# Substitutions at the interface of a nanobody and a bacterial hydrolase

The starting design is a nanobody (VHH) modelled against a bacterial haloacid dehalogenase-like hydrolase, with its complementarity-determining regions (CDRs) lying across a target strand and the neighbouring helices and loops.

Target sequence: MKNLYLFDICGTIYRSNTTFDFLEFYLKENKRFKLYRTIYKSFFWKIINRALRSWLHYDLTRTLALRFLKGTSYSELSKQAKLFTEVYLSQVRNIEIYNTIEHLISIDKSKVILVSATIDVVAEAVADSLHCEQYYSTALEYKDGVCTGKMVKDLLGNKCMFLNEQGILHQIKSFFTDDLTDTDVLEYSEIKNIVCYPKTQKRWIKLIAQKKWEVAMLEY

Starting nanobody: QVQLVESGGGVVQPGRSLRLSCAASGFDSPITYMGWYRQAPGKQRELVARINLFTGRINYADSVKGRFTISRDNSKNTMYLQMNSLKPEDTAVYYCAAWRAGQLGPQADHWGQGTQVTVSS

Predicted starting complex, target first:
Amino acid sequence: MKNLYLFDICGTIYRSNTTFDFLEFYLKENKRFKLYRTIYKSFFWKIINRALRSWLHYDLTRTLALRFLKGTSYSELSKQAKLFTEVYLSQVRNIEIYNTIEHLISIDKSKVILVSATIDVVAEAVADSLHCEQYYSTALEYKDGVCTGKMVKDLLGNKCMFLNEQGILHQIKSFFTDDLTDTDVLEYSEIKNIVCYPKTQKRWIKLIAQKKWEVAMLEY
Amino acid sequence: QVQLVESGGGVVQPGRSLRLSCAASGFDSPITYMGWYRQAPGKQRELVARINLFTGRINYADSVKGRFTISRDNSKNTMYLQMNSLKPEDTAVYYCAAWRAGQLGPQADHWGQGTQVTVSS
Repeated sequence: MKNLYLFDICGTIYRSNTTFDFLEFYLKENKRFKLYRTIYKSFFWKIINRALRSWLHYDLTRTLALRFLKGTSYSELSKQAKLFTEVYLSQVRNIEIYNTIEHLISIDKSKVILVSATIDVVAEAVADSLHCEQYYSTALEYKDGVCTGKMVKDLLGNKCMFLNEQGILHQIKSFFTDDLTDTDVLEYSEIKNIVCYPKTQKRWIKLIAQKKWEVAMLEY
Repeated sequence: QVQLVESGGGVVQPGRSLRLSCAASGFDSPITYMGWYRQAPGKQRELVARINLFTGRINYADSVKGRFTISRDNSKNTMYLQMNSLKPEDTAVYYCAAWRAGQLGPQADHWGQGTQVTVSS
């Protein structure tokens, strides 16, 4: 039976790459992180990282950026993620999607799940702000409650496989995403909701025509 | 191998108390949440209480708020459920549950074998 409503976080609920925006929020005074930002914004670094993402589902930029969280406790990261959600993300909501989630939660919160490649403390804070009790996210590694800067689980490029392992892939009534890498999950969703930005519009239109999908297109 | 072993179940009269324990061992991956579910005959398994092991934040089902208390002994990897003012409708098999880091899905990642709690006059 298809009765679950799944929502991506980054670019879907919020006009934000929540992992990187959180890192910039938390590490804004960190000089080494600022230098690293300059490096990964360079033309040649972007080309290399795009190739790694396309061929190997490996985001070198993201992986190295997360190492800057080494030595910070889960409790501190959780507090900062909550503040980030309240201060930054609140200003970049996709209002119609945000209101849809709140409405579905008010009817039956057991049917709503957030699923995102964002990091665990950010997903937790977003879920809490929406009174959503269910989420799947990328997970950082902690030793004695202290972040090592590594990931123990990464949903980037792996949502479909992960949702299948959790036994919910065939229960998806509706899925909301802005991410072209989520097409494998969209195939299993009864109702396909695409959050469309100008930069991805042509690619979505081409894909929808090729797949002969009926979709709800939410343009921002 | 991950093992969750419940204890403390039994038969009690309405209005009495029980304390359930869940001893956890063998985790080969980080656990962020632990909790208690219950399943009454002919009903679906439902959440009773859940705790974030890093922050200490607790969520209770509405039906047990004010009567049940979840707690944890960090030094022993043991979680407890103190059940006060028990009612016949609390009769169920109680399961210890754990979630891996980065997830809080409809089904827990690890389950205990369950312990029976029966409240009858």

Numbering is sequential along each chain. All structures and binding effects described here are computed rather than measured.

In CDR3, Gly102 and Leu104 pair, backbone to backbone, with target strand residues Ser137 and Tyr135. Nanobody Tyr33 and Asn52 hydrogen-bond to target Glu124, while nanobody Arg57 forms a salt bridge with Asp128 on the same target helix. Thr32 of CDR1 and Phe54 and Thr55 of CDR2 gather around target Tyr74. Each round makes one substitution in the parent sequence, the best nanobody up to that point.

## 1. Gly102Ser

Gly102 of CDR3 hydrogen-bonds through its backbone to target Ser137 and Lys153. The prediction for Gly102Ser is a probable loss in affinity, so the parent sequence stands.

Serine keeps both partners and reaches target Ala139, but nanobody Thr55, Ala101 and Pro106 lose contact with target Tyr74, Lys153 and Ile113, respectively. Even a small side chain here may disturb how the loop sits.

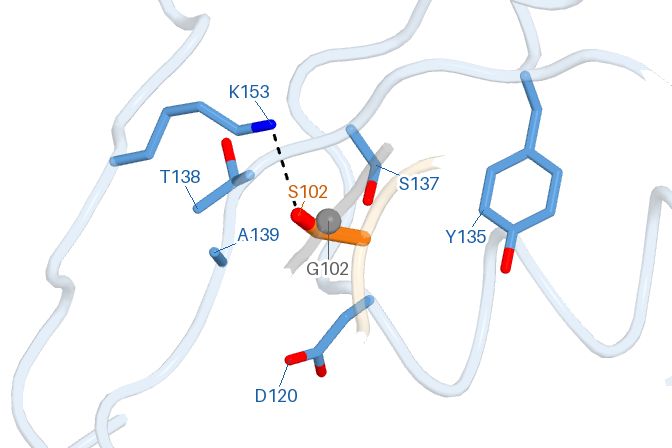
Gly102Ser near target Ser137, Ala139 and Lys153, with the old residue gray, the new side chain orange and target residues blue. These views use one predicted model apiece and draw its polar contacts as dashes; the text goes by what most predictions agree on, which may be fewer bonds.

## 2. Gln107Thr

Gln107 of CDR3 has no lasting contact with the target. Carrying Gln107Thr, the nanobody forms a predicted interaction that roughly matches that of the parent sequence, which is retained.

Threonine also finds no stable partner, which probably explains the indifference.

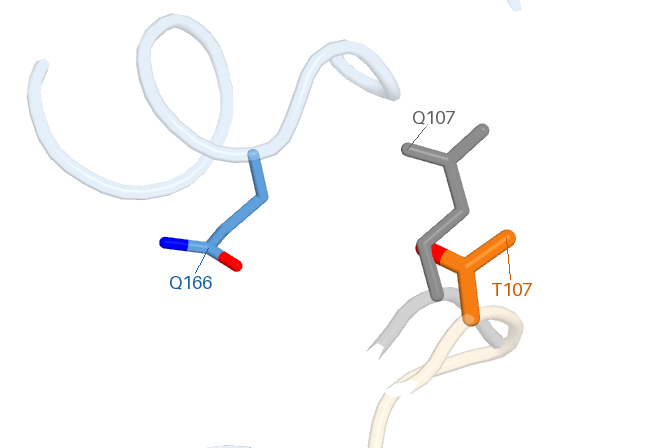
Gln107Thr shown with target Gln166.

## 3. Phe54Ile

Phe54 of CDR2 rests against target Tyr74 and Gly145, and its backbone hydrogen-bonds to target Ser75. Introducing Phe54Ile is expected to leave binding about the same, and it is not adopted.

The nanobody shifts, placing isoleucine against target Tyr74 and Ser78. Its Pro30 gains contact with target Tyr74 and Tyr142, and its Thr32 now hydrogen-bonds to Tyr74, while its Thr55 and Ala101 lose contacts. These changes plausibly cancel.

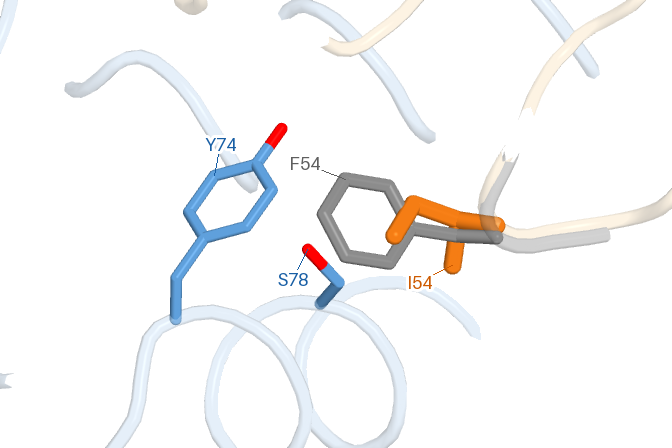
Phe54Ile beside target Tyr74 and Ser78, with the previous nanobody overlaid on the new pose.

## 4. Pro106Val

Pro106 of CDR3 lies against target Ile113 and Gln134. Of the parent sequence and the Pro106Val variant, neither is predicted to be the clearly better binder, so proline stays.

Valine still touches target Gln134 and exchanges target Ile113 for Ser110. One compact nonpolar side chain seems to serve about as well as the other.

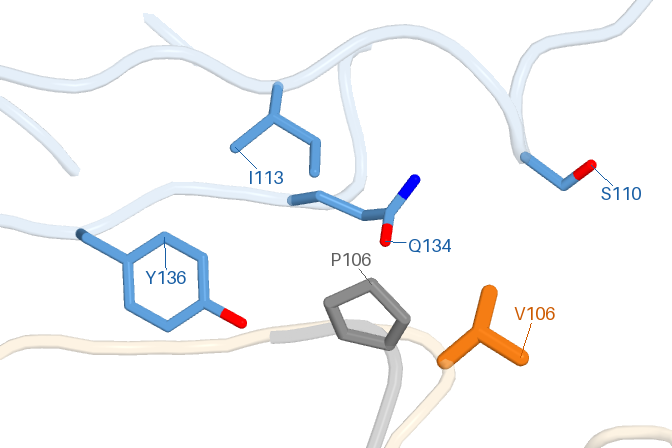
Pro106Val among target Ser110, Ile113, Gln134 and Tyr136.

## 5. Ala101Tyr

The backbone of Ala101 in CDR3 hydrogen-bonds to target Lys153. For Ala101Tyr, the modelling points to a loss in affinity, and alanine is kept.

Tyrosine meets target Tyr142 and nanobody Tyr33 gains contact with target Tyr135, but the bond to Lys153 disappears. Accommodating the ring may pull the loop from its preferred path.

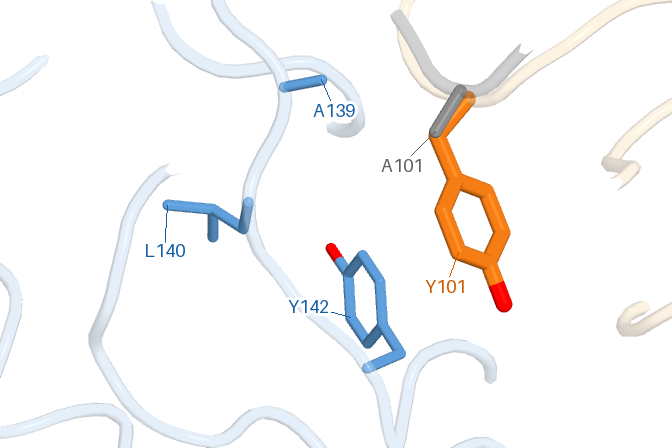
Ala101Tyr beside target Ala139, Leu140 and Tyr142.

## 6. Gln103Val

Gln103 of CDR3 lies against target Tyr136 and Phe162 and hydrogen-bonds to target Lys153. With Gln103Val, the computed interaction is weaker than that of the parent sequence, which is retained.

Valine preserves the aromatic contacts without the hydrogen bond, and nanobody Ala101 and Gly102 lose backbone bonds to target Lys153 and Ser137, respectively. A nonpolar side chain that branches next to the backbone may distort this segment.

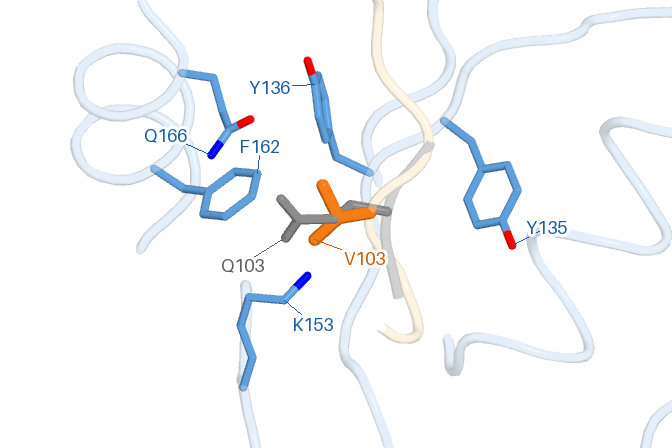
Gln103Val with target Tyr136, Lys153 and Phe162.

## 7. Leu104Arg

Leu104 of CDR3 leans on target Tyr135 and pairs with its backbone. Introducing Leu104Arg is predicted to tighten binding, and the variant becomes the parent sequence.

Arginine preserves those interactions while adding a salt bridge to target Asp128 and hydrogen bonds to the backbone of target Cys132 and Glu133. Its aliphatic stem probably stands in for leucine, leaving the charged tip to engage the carboxylate and carbonyl oxygens beyond.

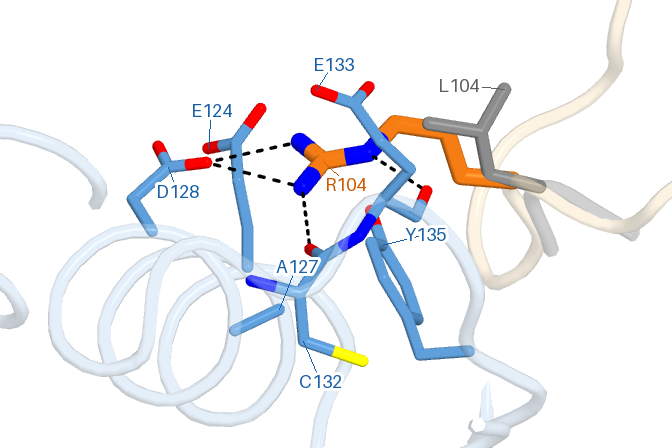
Leu104Arg among target Asp128, Cys132, Glu133 and Tyr135.

## 8. Phe54Trp

In the new parent sequence, Phe54 contacts target Tyr74 and Gly145. Between this sequence and the Phe54Trp variant, the predictions favor neither, so phenylalanine remains.

The larger ring also reaches target Asp144, while nanobody Arg57 loses its salt bridge to target Asp128. The extra surface may simply offset that loss.

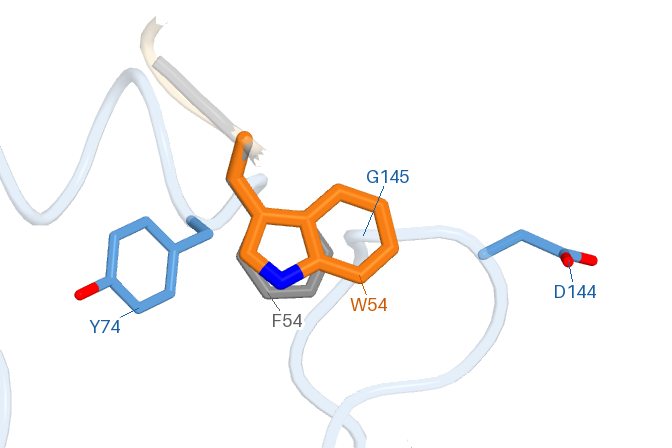
Phe54Trp beside target Tyr74, Asp144 and Gly145.

## 9. Gly102Trp

Nanobody Gly102 makes backbone hydrogen bonds to target Ser137 and Lys153. The prediction for Gly102Trp is a large loss in affinity, and the parent sequence stands.

The variant cannot be placed reliably on the target, so its contacts are unknown. An indole ring probably cannot fit where the backbones approach so closely.

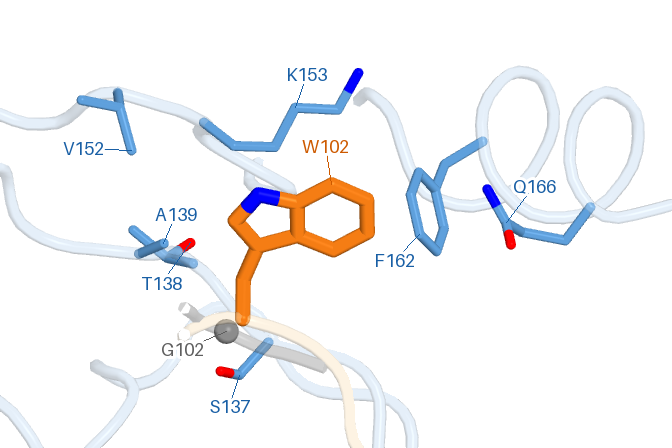
Gly102Trp shown with target Ser137, Ala139, Lys153 and Phe162.

## 10. Gly102Ser

Gly102, bonded to target Ser137 and Lys153, is now replaced by serine in a nanobody containing Arg104. Carrying Gly102Ser, this nanobody forms a far weaker predicted interaction than the parent sequence, and glycine is retained.

Serine holds target Ser137 and touches Ala139 but loses Lys153. Nanobody Ala101 acquires contacts with target Tyr74, Asp120 and Tyr135, suggesting a rearranged loop whose added contacts do not repay the cost of accommodating a side chain.

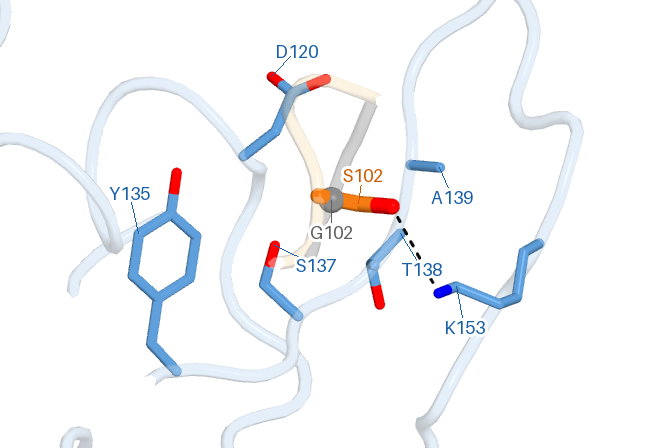
Gly102Ser with target Asp120, Tyr135, Ser137, Ala139 and Lys153.

## 11. Gly105Asp

Gly105 of CDR3 only grazes target Gln134, Tyr135 and Tyr136. Adding Gly105Asp is expected to weaken binding, so it is set aside.

Aspartate lies against target Tyr136 and hydrogen-bonds to it, but the salt bridge from nanobody Arg57 to target Asp128 is lost. Partly burying a charge, or restricting a flexible backbone, may cost more than the new bond returns.

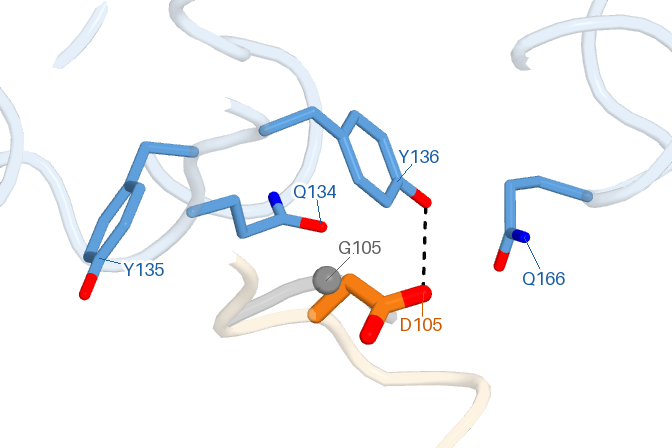
Gly105Asp beside target Gln134, Tyr135 and Tyr136.

## 12. Asn52Phe

Asn52 of CDR2 hydrogen-bonds to target Glu124. Of the parent sequence and the Asn52Phe variant, the better predicted binder is by far the parent sequence, which is kept.

Phenylalanine abandons that bond and meets target Tyr74, which loses its contact with nanobody Thr55. The ring likely crowds the site while depriving the carboxylate of a donor.

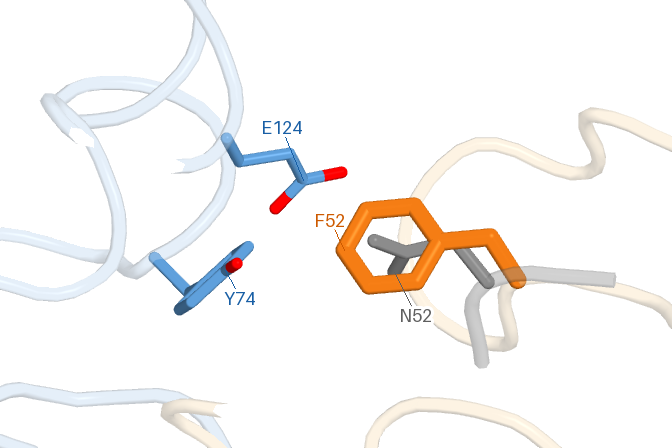
Asn52Phe with target Tyr74 and Glu124.

## 13. Arg104Tyr

Nanobody Arg104 engages target Asp128, Tyr135 and the backbone of Cys132 and Glu133. For Arg104Tyr, the modelling indicates a large loss in affinity, and arginine stays.

Tyrosine maintains the strand pairing and rests against target Glu133 and Tyr135, but the salt bridge and side-chain hydrogen bonds vanish. Bulk alone apparently cannot replace a flexible, positively charged donor at this acidic site.

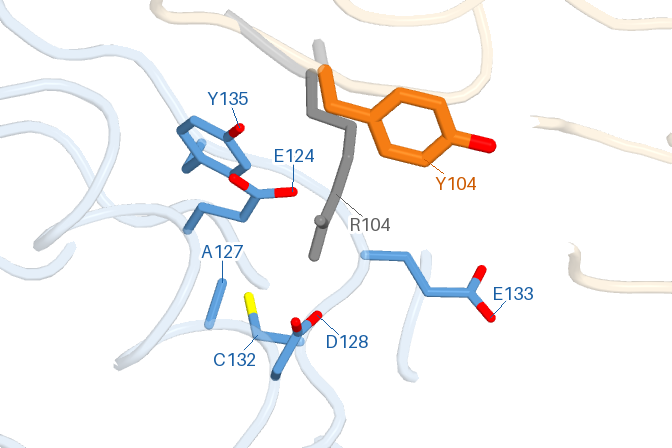
Arg104Tyr among target Asp128, Cys132, Glu133 and Tyr135.

## 14. Pro30Asn

In the parent sequence, Pro30 of CDR1 makes only glancing contact with target Tyr142. With Pro30Asn, the computed interaction is stronger, and the substitution is carried forward alongside Arg104.

Asparagine hydrogen-bonds to the backbone of target Leu140 and Tyr142, and nanobody Ser29 also bonds to the Tyr142 backbone. Replacing proline supplies donors and may free CDR1 to settle against this target loop.

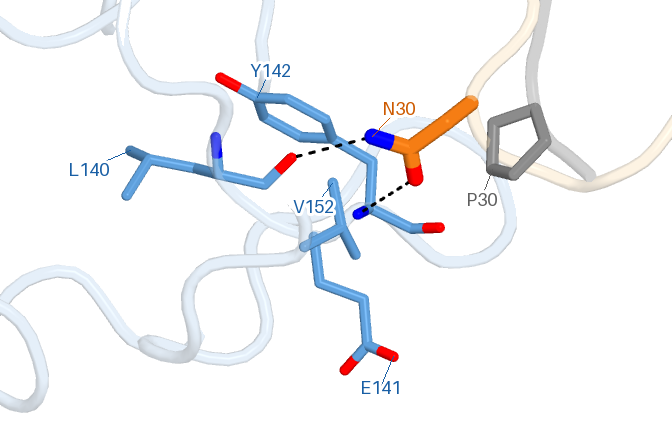
Pro30Asn beside target Leu140, Glu141 and Tyr142.

## 15. Gly102Thr

Nanobody Gly102 still pairs with the backbone of target Ser137. Introducing Gly102Thr is predicted to make binding much weaker, leaving the parent sequence unchanged.

Threonine touches target Ala139, but the pairing breaks, and nanobody Asn30 loses its bond to target Leu140. The branched side chain probably holds the loop off the strand, consistent with the poor tolerance of serine and tryptophan.

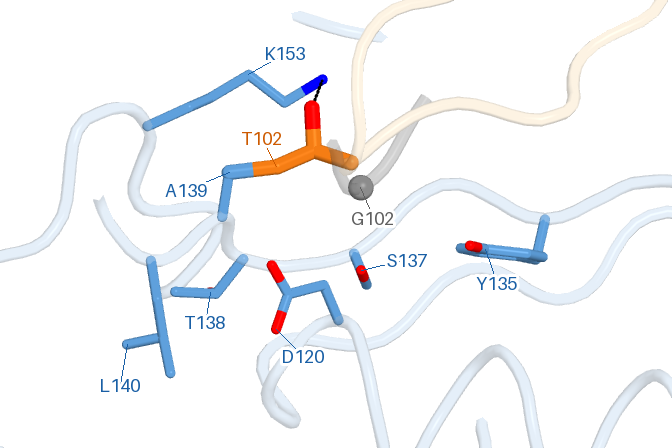
Gly102Thr near target Ser137, Ala139 and Leu140.

## 16. Gln103Asn

Nanobody Gln103 contacts target Tyr136, Lys153 and Phe162, hydrogen-bonding to the lysine. Of the parent sequence and the Gln103Asn variant, the better predicted binder is the variant, which is adopted.

Asparagine retains only target Tyr136. Elsewhere, nanobody Tyr33 meets target Tyr135, nanobody Asn52 hydrogen-bonds to target Tyr74, and the nanobody Phe54 backbone bonds to target Ser75, although nanobody Asn30 releases target Leu140. The local contacts do not explain the gain; a shorter, polar side chain may let the other loops seat better.

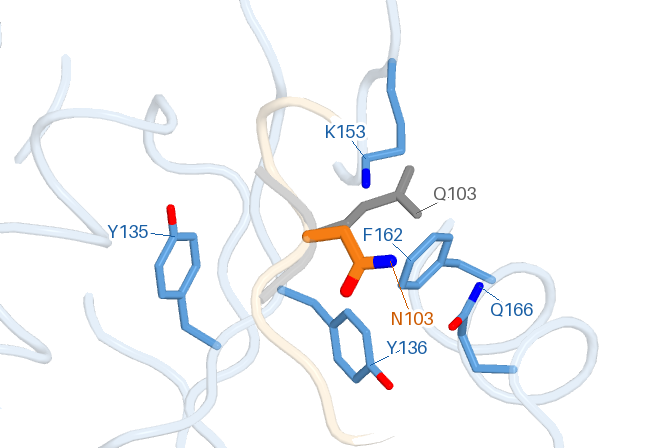
Gln103Asn with target Tyr136, Lys153 and Phe162.

## The final design and the preferences of the target

The best design of the series combines Pro30Asn, Gln103Asn and Leu104Arg. It is predicted to bind far better than the starting design, and its interface is modelled with confidence.

Final nanobody: QVQLVESGGGVVQPGRSLRLSCAASGFDSNITYMGWYRQAPGKQRELVARINLFTGRINYADSVKGRFTISRDNSKNTMYLQMNSLKPEDTAVYYCAAWRAGNRGPQADHWGQGTQVTVSS

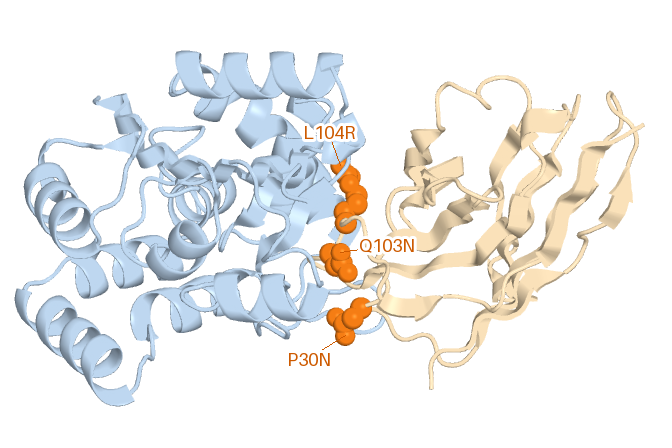
The final complex, with the target pale blue, the nanobody pale orange and the side chains that differ from the start as orange spheres.

The predictions favor a CDR3 that lies closely along the target strand from Tyr135 to Ser137. This calls for glycine at nanobody position 102, where every replacement tried is unfavorable, and arginine at 104, whose long, positive side chain reaches target Asp128 and nearby backbone oxygens. At nanobody position 103, the short amide of asparagine is preferred to glutamine, whereas valine fares worse than glutamine.

Outside CDR3, the predictions favor small polar donors: asparagine at 30 for the target backbone around Tyr142, and asparagine at 52, alongside Tyr33, for target Glu124. Other nanobody positions appear more permissive, with isoleucine or tryptophan at 54, valine at 106 and threonine at 107 making little predicted difference.

The nanobody substitutions to avoid are a side chain at 102, aspartate at 105, and the aromatic rings tried at 52, 101 and 104. Several of these add contacts yet lower predicted affinity, which suggests that this target rewards close backbone pairing and well-matched polar groups more than added bulk.